Q: What makes this site hard to bind? The target is an Invasion associated locus B family protein from Ectothiorhodospira, and the binder is a three-helix minibinder of 63 residues.
Target sequence: MVSGLAAMALLMLPWGASANEPTRTTHQDWQSVCLEVEGTERCQIQQTLEMDGAEGRGPAMQVNIRDMRDGTRIIEVLLPLGLDLRAGIVMQVDDGDEYNAPFLTCFEQGCLTARTLDPELEEAMRAGTNMRVGFRPFNSEQILVADVSLMGFTAASREIK
Starting binder: MSKEEEWERFNIKFMDALWDGDAEKVEELYIEMIKKGEYPADLTPEELDEKVEEMIERFPEYK

Predicted starting complex, target first:
Amino acid sequence: MVSGLAAMALLMLPWGASANEPTRTTHQDWQSVCLEVEGTERCQIQQTLEMDGAEGRGPAMQVNIRDMRDGTRIIEVLLPLGLDLRAGIVMQVDDGDEYNAPFLTCFEQGCLTARTLDPELEEAMRAGTNMRVGFRPFNSEQILVADVSLMGFTAASREIK
Amino acid sequence: MSKEEEWERFNIKFMDALWDGDAEKVEELYIEMIKKGEYPADLTPEELDEKVEEMIERFPEYK
């Protein structure tokens, strides 16, 4: 009775444990994601948030931090379509300094910004509680702000590679 | 592959190419991603080249 079940179950389990699937680990409000790209394991951290509109739920935005192949660390912000791309974005941790980033281009998934993550900004993110991301809707004088929690940032950032 | 994983894999490759200033790779990846109904059929080859060069110039040299 016992021999038949154990052998079949073990032989059938290796079927999907794909080495190429991303590994995701949650650190409070941040997620690390490790995946193989072109033969190299890459690990980045990210937070995805829904932005509140006048009706409550708005489209999603994502903050992502990754090392480029030369070891330089970058911060990316993917924002919904419909923004004034000329203005770029502004990032500010708590009451700290402001950091700008330009929009590079847009895809169906959103409009992408990126810049080098200054060591001073990264240290502020490790020590801080909230990062505000400011952006402007197209044809609007209004600046909208998304709040990015820094809870779990330090722990998640240790997994970047 | 999920849409999330597909985006993550594309984003890494695209940003690597931008960082390296590899204009041919940037163009290839850009076209590949927007082909699904938003490929700029209205962009001439020259306009596409200018767009790719602008992206490379902005990144990583933006301050």
């Amino acid at each position: 009775m016992v021999s038949g079940l154990a052998a079949m179950a073990l032989l059938m389990l290796p079927w999907g444990a794909s080495a190429n699937e991303p590994t995701r680990t949650t650190h409070q409000d941040w997620q690390s994601v490790c995946l193989e790209v072109e033969g190299t394991e890459r690990c980045q951290i990210q937070q995805t948030l829904e932005m509140d509109g006048a009706e409550g739920r708005g489209p999603a935005m994502q903050v992502n931090i990754r090392d480029m192949r030369d070891g330089t660390r970058i911060i990316e912000v993917l924002l919904p379509l419909g923004l004034d791309l000329r203005a770029g974005i502004v990032m500010q941790v708590d009451d700290g300094d402001e950091y700008n980033a330009p929009f590079l281009t847009c895809f169906e998934q959103g409009c992408l910004t990126a810049r080098t993550l200054d060591p001073e900004l990264e240290e502020a993110m490790r020590a801080g509680t909230n990062m505000r991301v400011g952006f402007r809707p197209f044809n609007s004088e209004q600046i909208l702000v998304a709040d990015v929690s820094l809870m779990g940032f330090t722990a998640a950032s240790r997994e970047i590679k | 592959m999920s849409k999330e994983e597909e985006w993550e894999r594309f984003n890494i490759k695209f940003m690597d190419a931008l960082w390296d200033g590899d204009a041919e790779k940037v163009e290839e990846l850009y076209i590949e991603m927007i082909k699904k109904g938003e490929y700029p059929a209205d962009l001439t080859p020259e306009e596409l080249d200018e767009k790719v060069e602008e992206m490379i110039e902005r990144f990583p040299e933006y301050k």

A: The site asks for two kinds of chemistry side by side. Much of it is strand surface carrying greasy side chains, among them the target's L35, V37, I74, L78, L104, F107 and L112. Around and between these sit charged groups: arginines R24, R42, R66 and R69, and acids E76 and D70. A binder has to cover the grease with grease while placing charge where it meets its opposite. Everything here, structures and outcomes alike, is computed by a structure prediction model; no experiment has checked it.

Q: The starting binder is our first template. On its helix 1, R9 hydrogen-bonds to the backbone of the target's N20 and E36 and rests on L35, while I12 touches L35, V37, R42 and R66. On helix 3, R58 hydrogen-bonds to the backbone of F103 and lies on L104. Before I put R9M, I12Y and R58Q on the order sheet, tell me: does the trio hurt binding to the target?

A: Yes, predicted binding suffers, so the template stays. M9 keeps L35 and adds V37 but loses both hydrogen bonds. Y12 holds its old contacts, reaches Q44 and hydrogen-bonds to its backbone. Q58 moves to P102. The contacts show losses and gains together, and don't say which replacement is to blame.

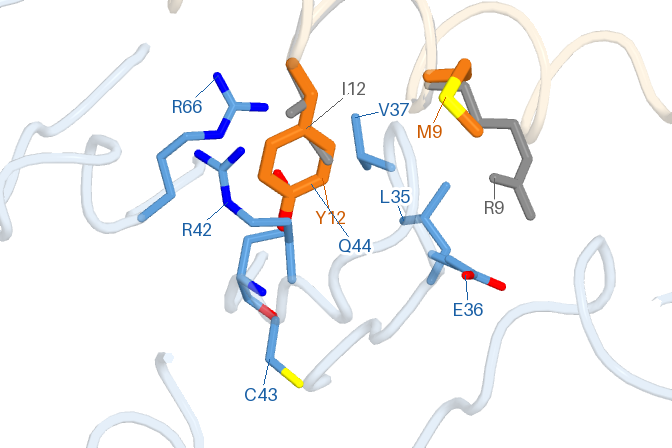
Close-up of R9M and I12Y near the target's L35, E36, V37, R42 and Q44, with the old side chains in gray, the new ones in orange and the target's residues in blue. Each close-up shows one of several predicted models, with close polar atoms joined by dashes; the text counts only contacts that most of the models share.

Q: Back to I12, and to M55 on helix 3, which touches L104 and T105. Say we engineered I12F and M55T into the binder. Gain, loss, or no real change in binding?

A: Gain, by the prediction, and this mutant becomes the template. F12 covers everything I12 did and adds Q44; T55 keeps only T105. Nearby, W7 and F14 now reach L112, and W19 reaches I74. A likely reason is that the larger aromatic ring covers more of this mixed patch, though M55T may contribute too.

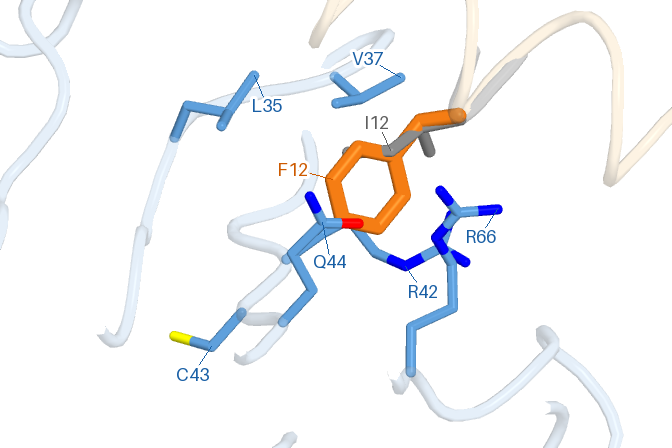
Close-up of I12F, with the target's L35, V37, R42, Q44 and R66.

Q: Next, E5A, D16T and Y30T. E5 sits against P22 at the start of helix 1. D16, further along, forms salt bridges with R42 and R69. Y30 on helix 2 hydrogen-bonds to T105 and lies on F107. Is this trio likely to be harmful to binding?

A: Yes, likely very harmful: the predicted loss is large, and the template is unchanged. A5 still meets P22, but T16 only grazes M68 and R69, and T30 has no lasting contact with the target. The probable cost is the lost negative charge beside two arginines and the lost ring on F107, but the trio doesn't separate them.

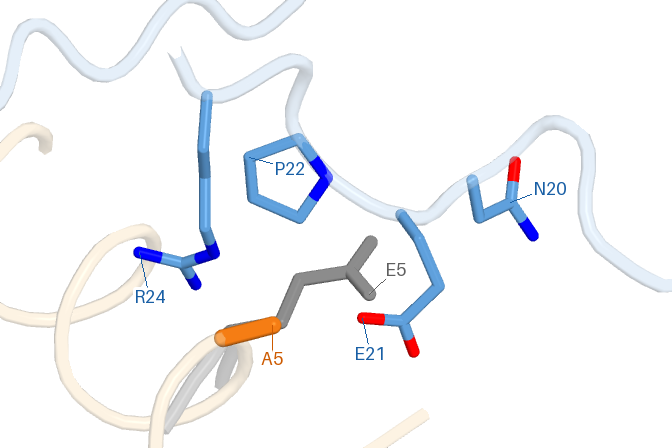
Close-up of E5A, with the target's N20, E21, P22 and R24.

Q: Now E5 again, with K51 on helix 3, which has only a glancing contact with T105. Does E5D plus K51L strengthen the binding of the binder to the target?

A: No, predicted binding stays about the same, and the template remains. D5 keeps P22 and gains a salt bridge with R24, while L51 loses its slight contact. That fits a swap of one acid for another, paired with a change at the interface's edge.

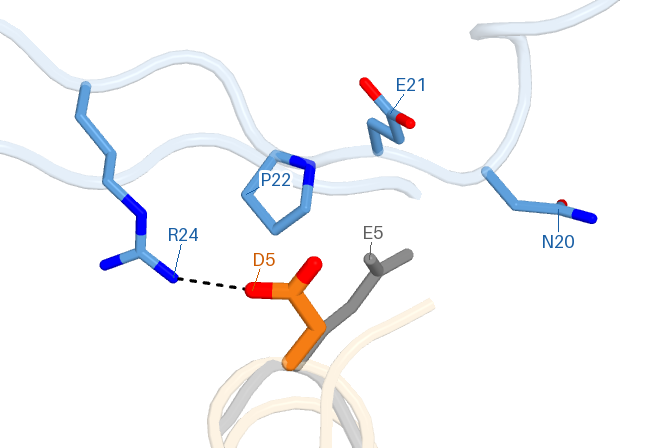
Close-up of E5D, with the target's N20, P22 and R24.

Q: Consider E4D, M15E and Y30Q. E4 has a salt bridge with R24, M15 in mid-helix 1 rests on L104, and Y30 has its hydrogen bond to T105 and its contact with F107. Does this mutant improve binding, or is it a liability?

A: It's a serious liability in the prediction, and the template stands. The model doesn't settle on a reliable placement, so there are no new contacts to interpret. M15E is a reasonable suspect, since it puts a negative charge where a greasy side chain met L104, but all three changes arrive together.

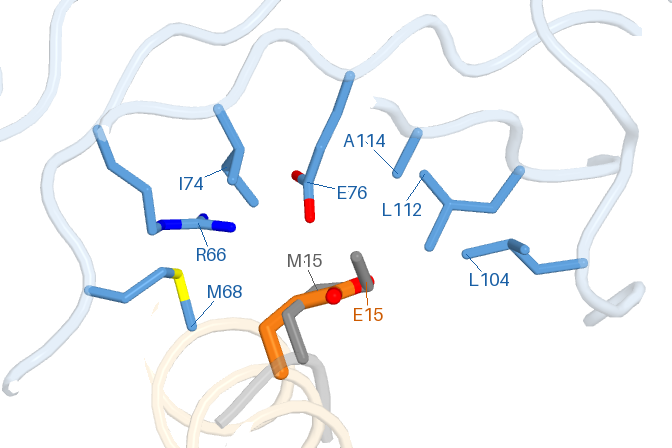
Close-up of M15E, with the target's I74, E76, L104, L112 and A114.

Q: W7, near the start of helix 1, covers L78, F107, Q109 and L112. Y39, in the loop before helix 3, sits on F107. Before I put W7F and Y39M on the order sheet, tell me: does the pair hurt binding to the target?

A: Yes, predicted binding suffers, and the template is kept. F7 still meets L78 and F107 but loses Q109 and L112; M39 stays on F107. Elsewhere N11 gives up its hydrogen bond to R66, and the binder's E38 leaves E108. The smaller ring covers less, which may be part of the cost, but the pair doesn't isolate it.

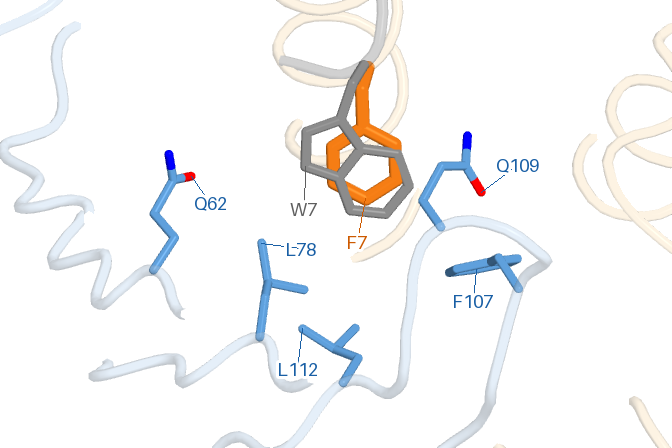
Close-up of W7F, with the target's L78, F107, Q109 and L112.

Q: Say we engineered R9K, L18E and M33Q into the binder. R9 still has its two backbone hydrogen bonds and L35, L18 on helix 1 lightly brushes L104, and M33 on helix 2 lies against F107. Gain, loss, or no real change?

A: Loss, and a large one as modelled; the template carries on. No trustworthy pose emerges, so the new contacts can't be read. Two of the replacements put polar or charged groups where greasy side chains were, a plausible problem near L104 and F107, though R9K can't be cleared.

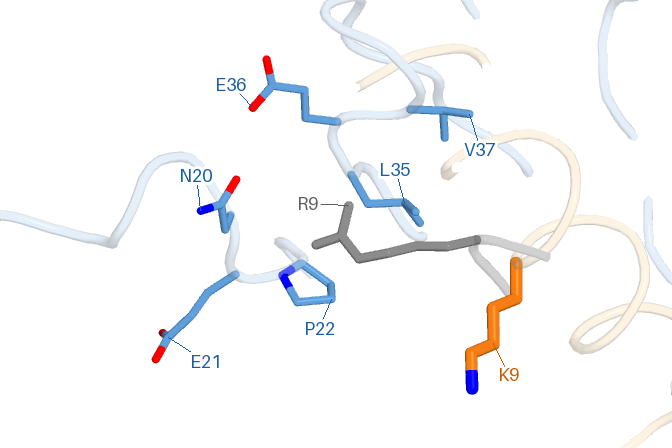
Close-up of R9K, with the mutant laid onto the earlier design's pose beside the target's N20, L35, E36 and V37.

Q: W7F comes up again, this time with N11L. N11 hydrogen-bonds to R66 and E76 from the middle of helix 1, and W7 has the four contacts already described. Is this pair likely to be harmful to binding?

A: No, likely neutral, so the template doesn't change. F7 keeps L78, F107 and Q109 and loses only L112. L11 has no side-chain hydrogen bond; what remains is one from its backbone to R66. M15 picks up M68 and T55 picks up L104, and this added contact may offset what is lost.

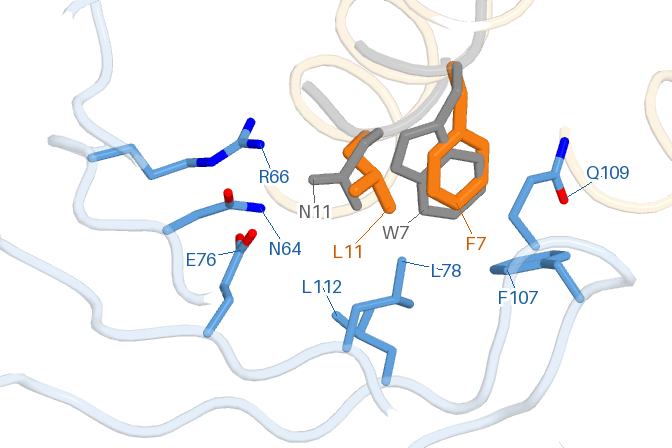
Close-up of W7F and N11L, with the target's R66, E76, L78, F107, Q109 and L112.

Q: W19, near the end of helix 1, covers M68, D70, T72 and I74 and hydrogen-bonds to D70. R9 is as before. Does R9L plus W19F strengthen the binding of the binder to the target?

A: No, the prediction is about the same, and the template holds. L9 gives up both hydrogen bonds but lies on L35 and V37. F19 keeps M68, D70 and T72 while losing I74 and the hydrogen bond. Greasy contact at one position and a surviving aromatic ring at the other probably make up for the lost polar contacts.

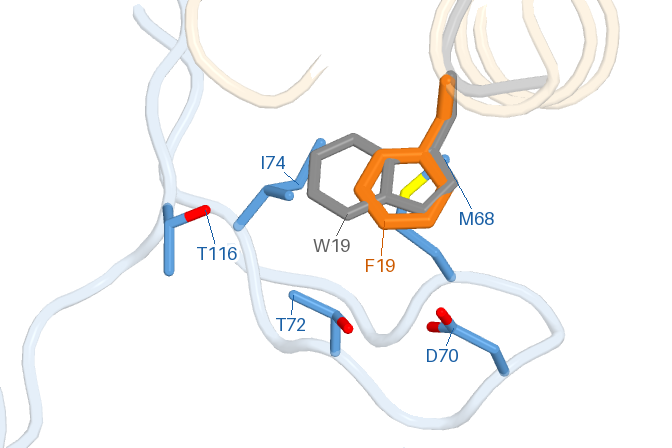
Close-up of W19F, with the target's M68, D70, T72 and I74.

Q: Now F12M, F14Y and Y39R. F12 covers L35, V37, R42, Q44 and R66; F14, two residues on, meets T105, F107 and L112; Y39 sits on F107. Does this mutant improve binding, or is it a liability?

A: It's a liability, with a large predicted loss, and the template stays. The whole binder shifts on the target. M12 loses R42, Y14 loses L112, and R39 leaves F107 for a faint contact with E108. Less aromatic, more polar side chains over a greasy area may explain it, but the shift blurs any contact-by-contact comparison.

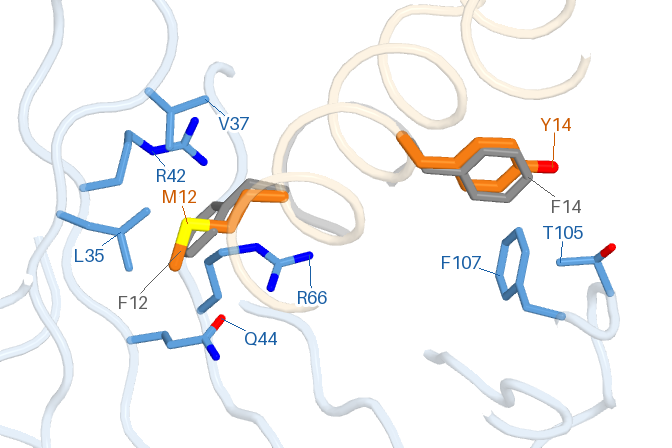
Close-up of F12M and F14Y, with the target's L35, V37, R42, R66, T105 and F107.

Q: D16 pairs with R42 and R69, and D20, one turn further along helix 1, also pairs with R69. P60 on helix 3 has no lasting contact. Before I put D16E, D20M and P60R on the order sheet, tell me: does the trio hurt binding to the target?

A: No, it is predicted to help, and it becomes the new template. E16 keeps the salt bridge with R42, rests on R69 and hydrogen-bonds to R69's backbone. Neither M20 nor R60 has a lasting contact. F12 now reaches C43, and Y39 reaches C106. Still, two salt bridges to R69 are gone, so the contacts don't really explain the gain, and no single replacement earns the credit.

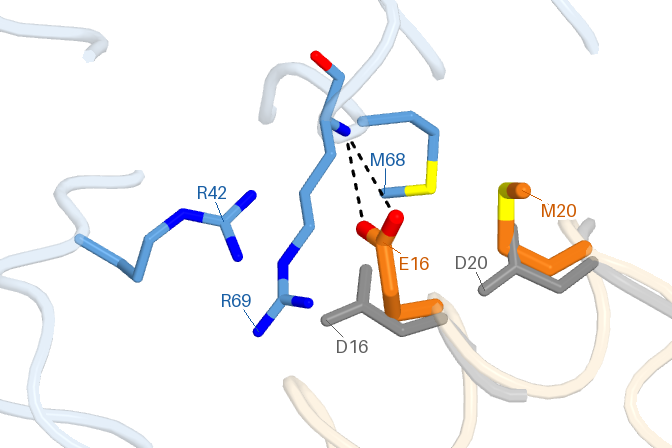
Close-up of D16E and D20M, with the target's R42, M68 and R69.

Q: Say we engineered E5D and F14H into this template. E5 rests on P22, and F14 meets T105, F107 and L112. Gain, loss, or no real change in binding?

A: Loss, and a large one by the prediction; the template is retained. D5 keeps P22 and again pairs with R24. H14 keeps only F107. E5D was neutral in its earlier pairing, which makes F14H the stronger suspect: histidine is smaller and more polar than phenylalanine, a poor match for this greasy contact.

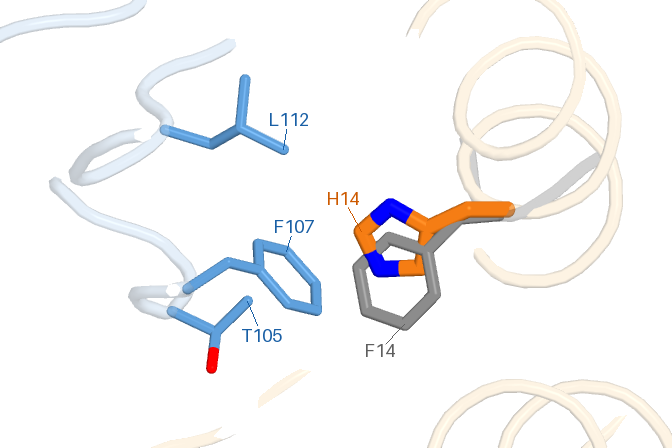
Close-up of F14H, with the target's T105, F107 and L112.

Q: Take E16D, W19F and Y39M together. E16 has R42 and R69, W19 has its four contacts and the hydrogen bond to D70, and Y39 touches C106 and F107. Is this trio likely to be harmful to binding?

A: No, likely neutral, and the template is unchanged. D16 forms salt bridges with both R42 and R69. F19 keeps all four contacts without the hydrogen bond, and M39 keeps F107 but not C106. The acid is still an acid and position 19 is still aromatic, which probably preserves most of what matters.

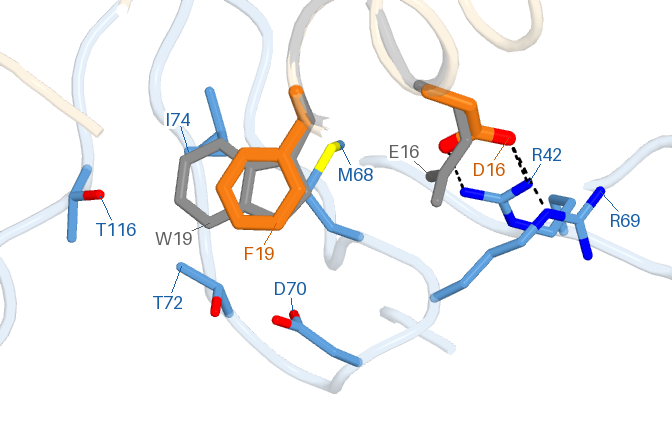
Close-up of E16D and W19F, with the target's R42, R69, D70, T72 and I74.

Q: Does N11P with F12S and F59I strengthen the binding of the binder to the target? N11 hydrogen-bonds to R66 and E76, F12 covers L35, V37, R42, C43, Q44 and R66, and F59 on helix 3 lies on I74, L104 and A114.

A: No, predicted binding gets far weaker, and the template survives. The model finds no dependable pose, so there are no contacts to compare. Proline generally disrupts the middle of a helix, which makes N11P a natural suspect, but F12S and F59I also strip away aromatic surface.

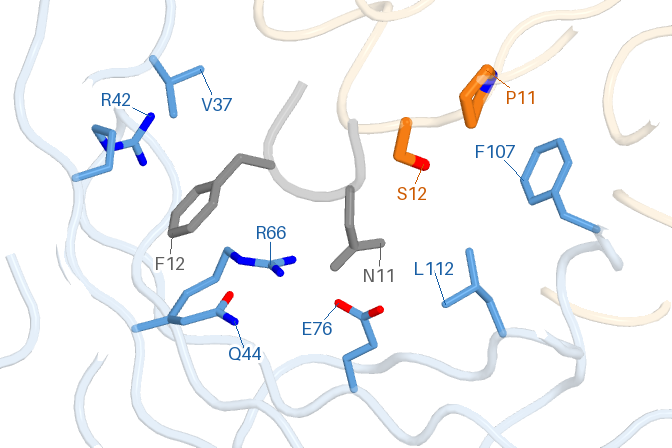
Close-up of N11P and F12S, with the mutant laid onto the earlier design's pose beside the target's V37, R42, Q44, R66 and E76.

Q: At the end of helix 3, R58 hydrogen-bonds to the backbone of L104 and lies on it. Y62 touches A101, P102 and R115 and shares a backbone-to-backbone hydrogen bond with T116. K63 only brushes T116. Do R58K, Y62L and K63F improve binding, or are they a liability?

A: They're a liability in the prediction, and the template remains. K58 stays on L104 without the hydrogen bond. L62 meets P102 and A114 but loses the backbone link to T116, while F63 gains I74. The loss of the tyrosine's wider contact is a plausible cause, though the three changes aren't separated.

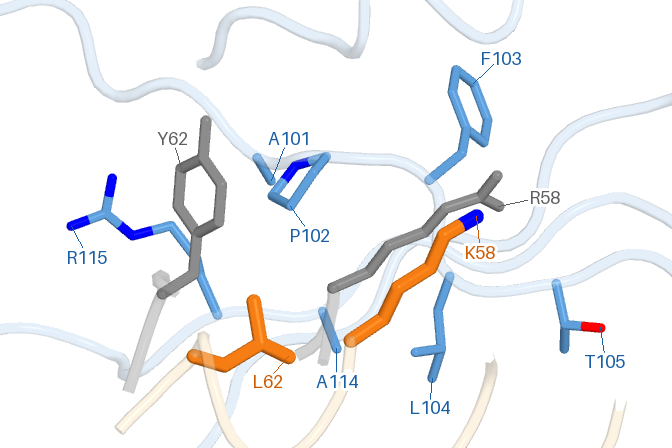
Close-up of R58K and Y62L, with the target's A101, P102, L104, A114 and R115.

Q: Before I put F12Q, W19Y and R58Y on the order sheet, tell me: does the trio hurt binding to the target? F12 has its six contacts, W19 its four plus the hydrogen bond to D70, and R58 its contact and hydrogen bond at L104.

A: No, it's essentially neutral as predicted, and the template stays. Q12 shrinks to V37 alone. Y19 keeps every contact of W19 and hydrogen-bonds to both D70 and T72. Y58 stays on L104 without the hydrogen bond. The extra bond at position 19 may compensate, but the contacts don't explain why so much lost at position 12 costs so little.

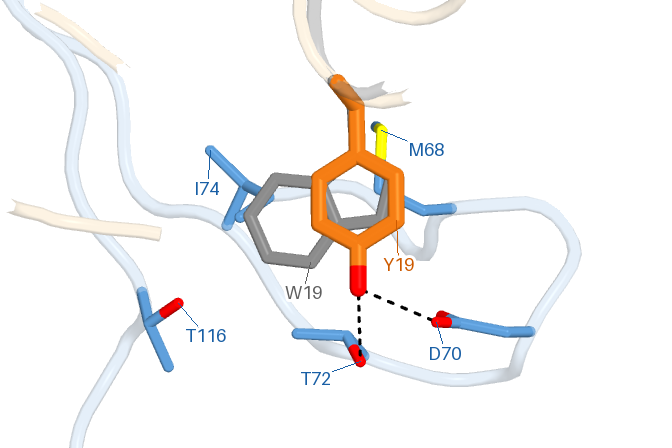
Close-up of W19Y, with the target's M68, D70, T72 and I74.

Q: Say we engineered W19E, K25R and T55I into the binder. W19 is as before, K25 on helix 2 has a salt bridge with the target's E38, and T55 touches L104 and T105. Gain, loss, or no real change in binding?

A: Loss, and the predicted drop is large, so the template isn't replaced. E19 keeps M68, touches R69 and hydrogen-bonds to the backbone of R69 and D70, but its negative charge lies near D70's. R25 has no lasting contact; I55 keeps both of T55's. The likeliest problem is an acid facing an acid where an aromatic ring used to be, though K25R may add to it.

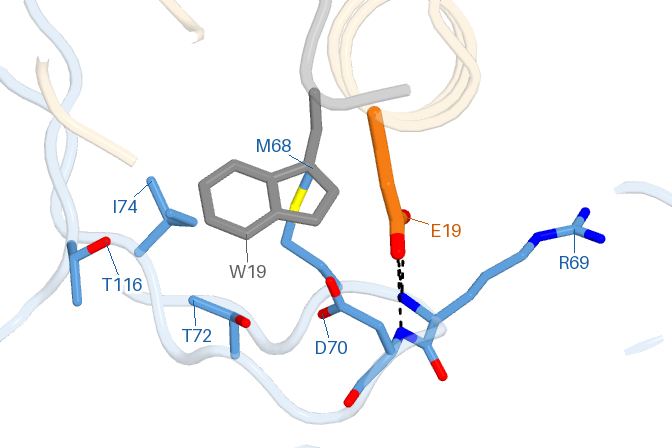
Close-up of W19E, with the target's M68, R69, D70, T72 and I74.

Q: E8 on helix 1 has a salt bridge with R24 and a hydrogen bond to Q46. F12 and Y30 we know. Is the trio E8L, F12I and Y30L likely to be harmful to binding?

A: No, likely neutral, and the template is kept. L8 gives up its polar partners and settles on L35. I12 keeps only V37 and R66. L30 stays on F107 without the hydrogen bond to T105, which Y39 now makes instead. All three replacements are greasy and still meet greasy parts of the target, which probably softens the losses.

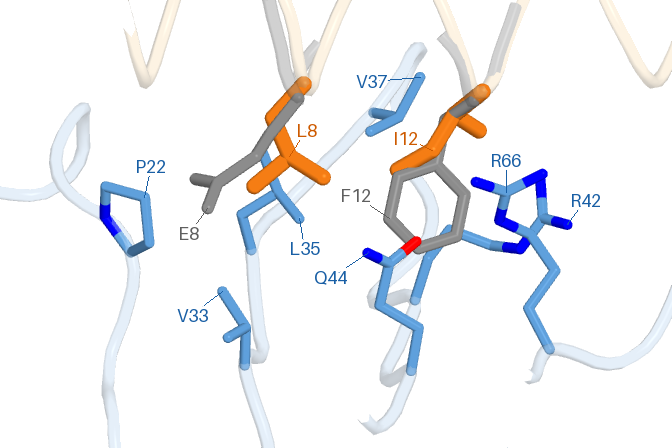
Close-up of E8L and F12I, with the target's V33, L35, V37, R42 and R66.

Q: Does the trio R9H, F12K and W19Q strengthen the binding of the binder to the target? R9 holds the backbone of N20 and E36, F12 spans its mixed patch, and W19 covers M68, D70, T72 and I74.

A: No, binding is predicted to get far weaker, and the template stands. With no reliable pose, the new contacts stay unknown. Two aromatic side chains go at once, and F12K brings a positive charge toward R42 and R66, a plausible source of repulsion; the share of each replacement is unresolved.

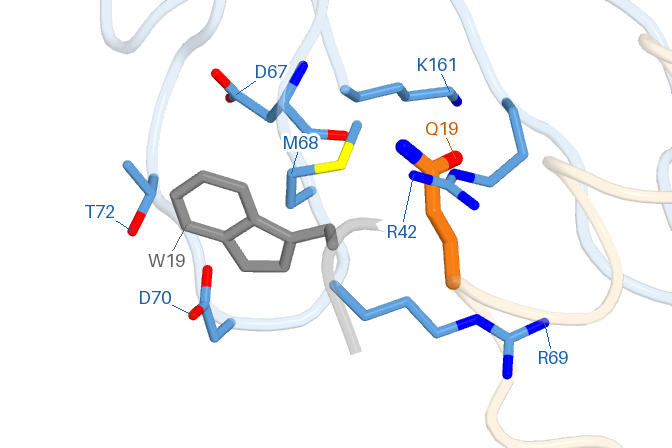
Close-up of W19Q, with the mutant laid onto the earlier design's pose beside the target's M68, R69, D70 and T72.

Q: So which design comes out on top, and how does it differ from the start?

A: The best is the template set by D16E, D20M and P60R, which also carries I12F and M55T. It is predicted to be far better than the starting binder, with a confidently modelled interface.
Final binder: MSKEEEWERFNFKFMEALWMGDAEKVEELYIEMIKKGEYPADLTPEELDEKVEETIERFREYK

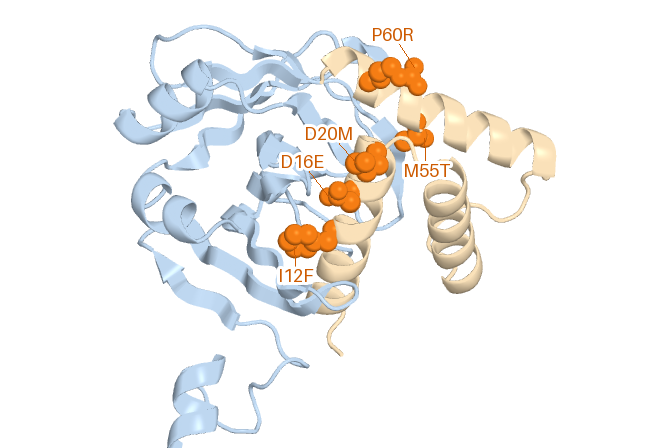
The whole final complex, with the target in pale blue, the binder in pale orange and the side chains that differ from the start as orange spheres.

Q: What, then, does this target want from a binder?

A: The predictions favor a first helix that carries most of the interface. Position 14 looks the most demanding. It wants phenylalanine against T105, F107 and L112: histidine is the prime suspect in one large loss, and tyrosine is part of another. Position 19 wants an aromatic ring over M68, D70, T72 and I74. Phenylalanine and tyrosine both appear in neutral mutants, while glutamate and glutamine appear only in large losses.

Position 16 favors an acid near R42 and R69. Aspartate and glutamate both serve, whereas threonine belongs to a trio that fails badly. Position 5 also accepts either acid. Position 12 is subtler: phenylalanine arrives with a gain, and isoleucine and glutamine are tolerated in later trios, but methionine, serine and lysine all sit in large losses. Position 7 favors a large ring on L78 and F107; tryptophan is the safer choice, since phenylalanine is neutral in one pair and worse in another.

Arginine at position 9 makes useful-looking hydrogen bonds, yet leucine is tolerated there, so those bonds don't seem essential. On helix 2, position 30 should keep contact with F107, which tyrosine and leucine do; threonine and glutamine occur only in large losses. On helix 3, F59 and Y62 are worth keeping, though the evidence comes from combined changes.

What to avoid is charge or strong polarity pushed against the greasy patch, a negative charge beside D70, and, with less certainty, proline within helix 1. Because most replacements were tried in company, these are preferences to test singly, not settled rules.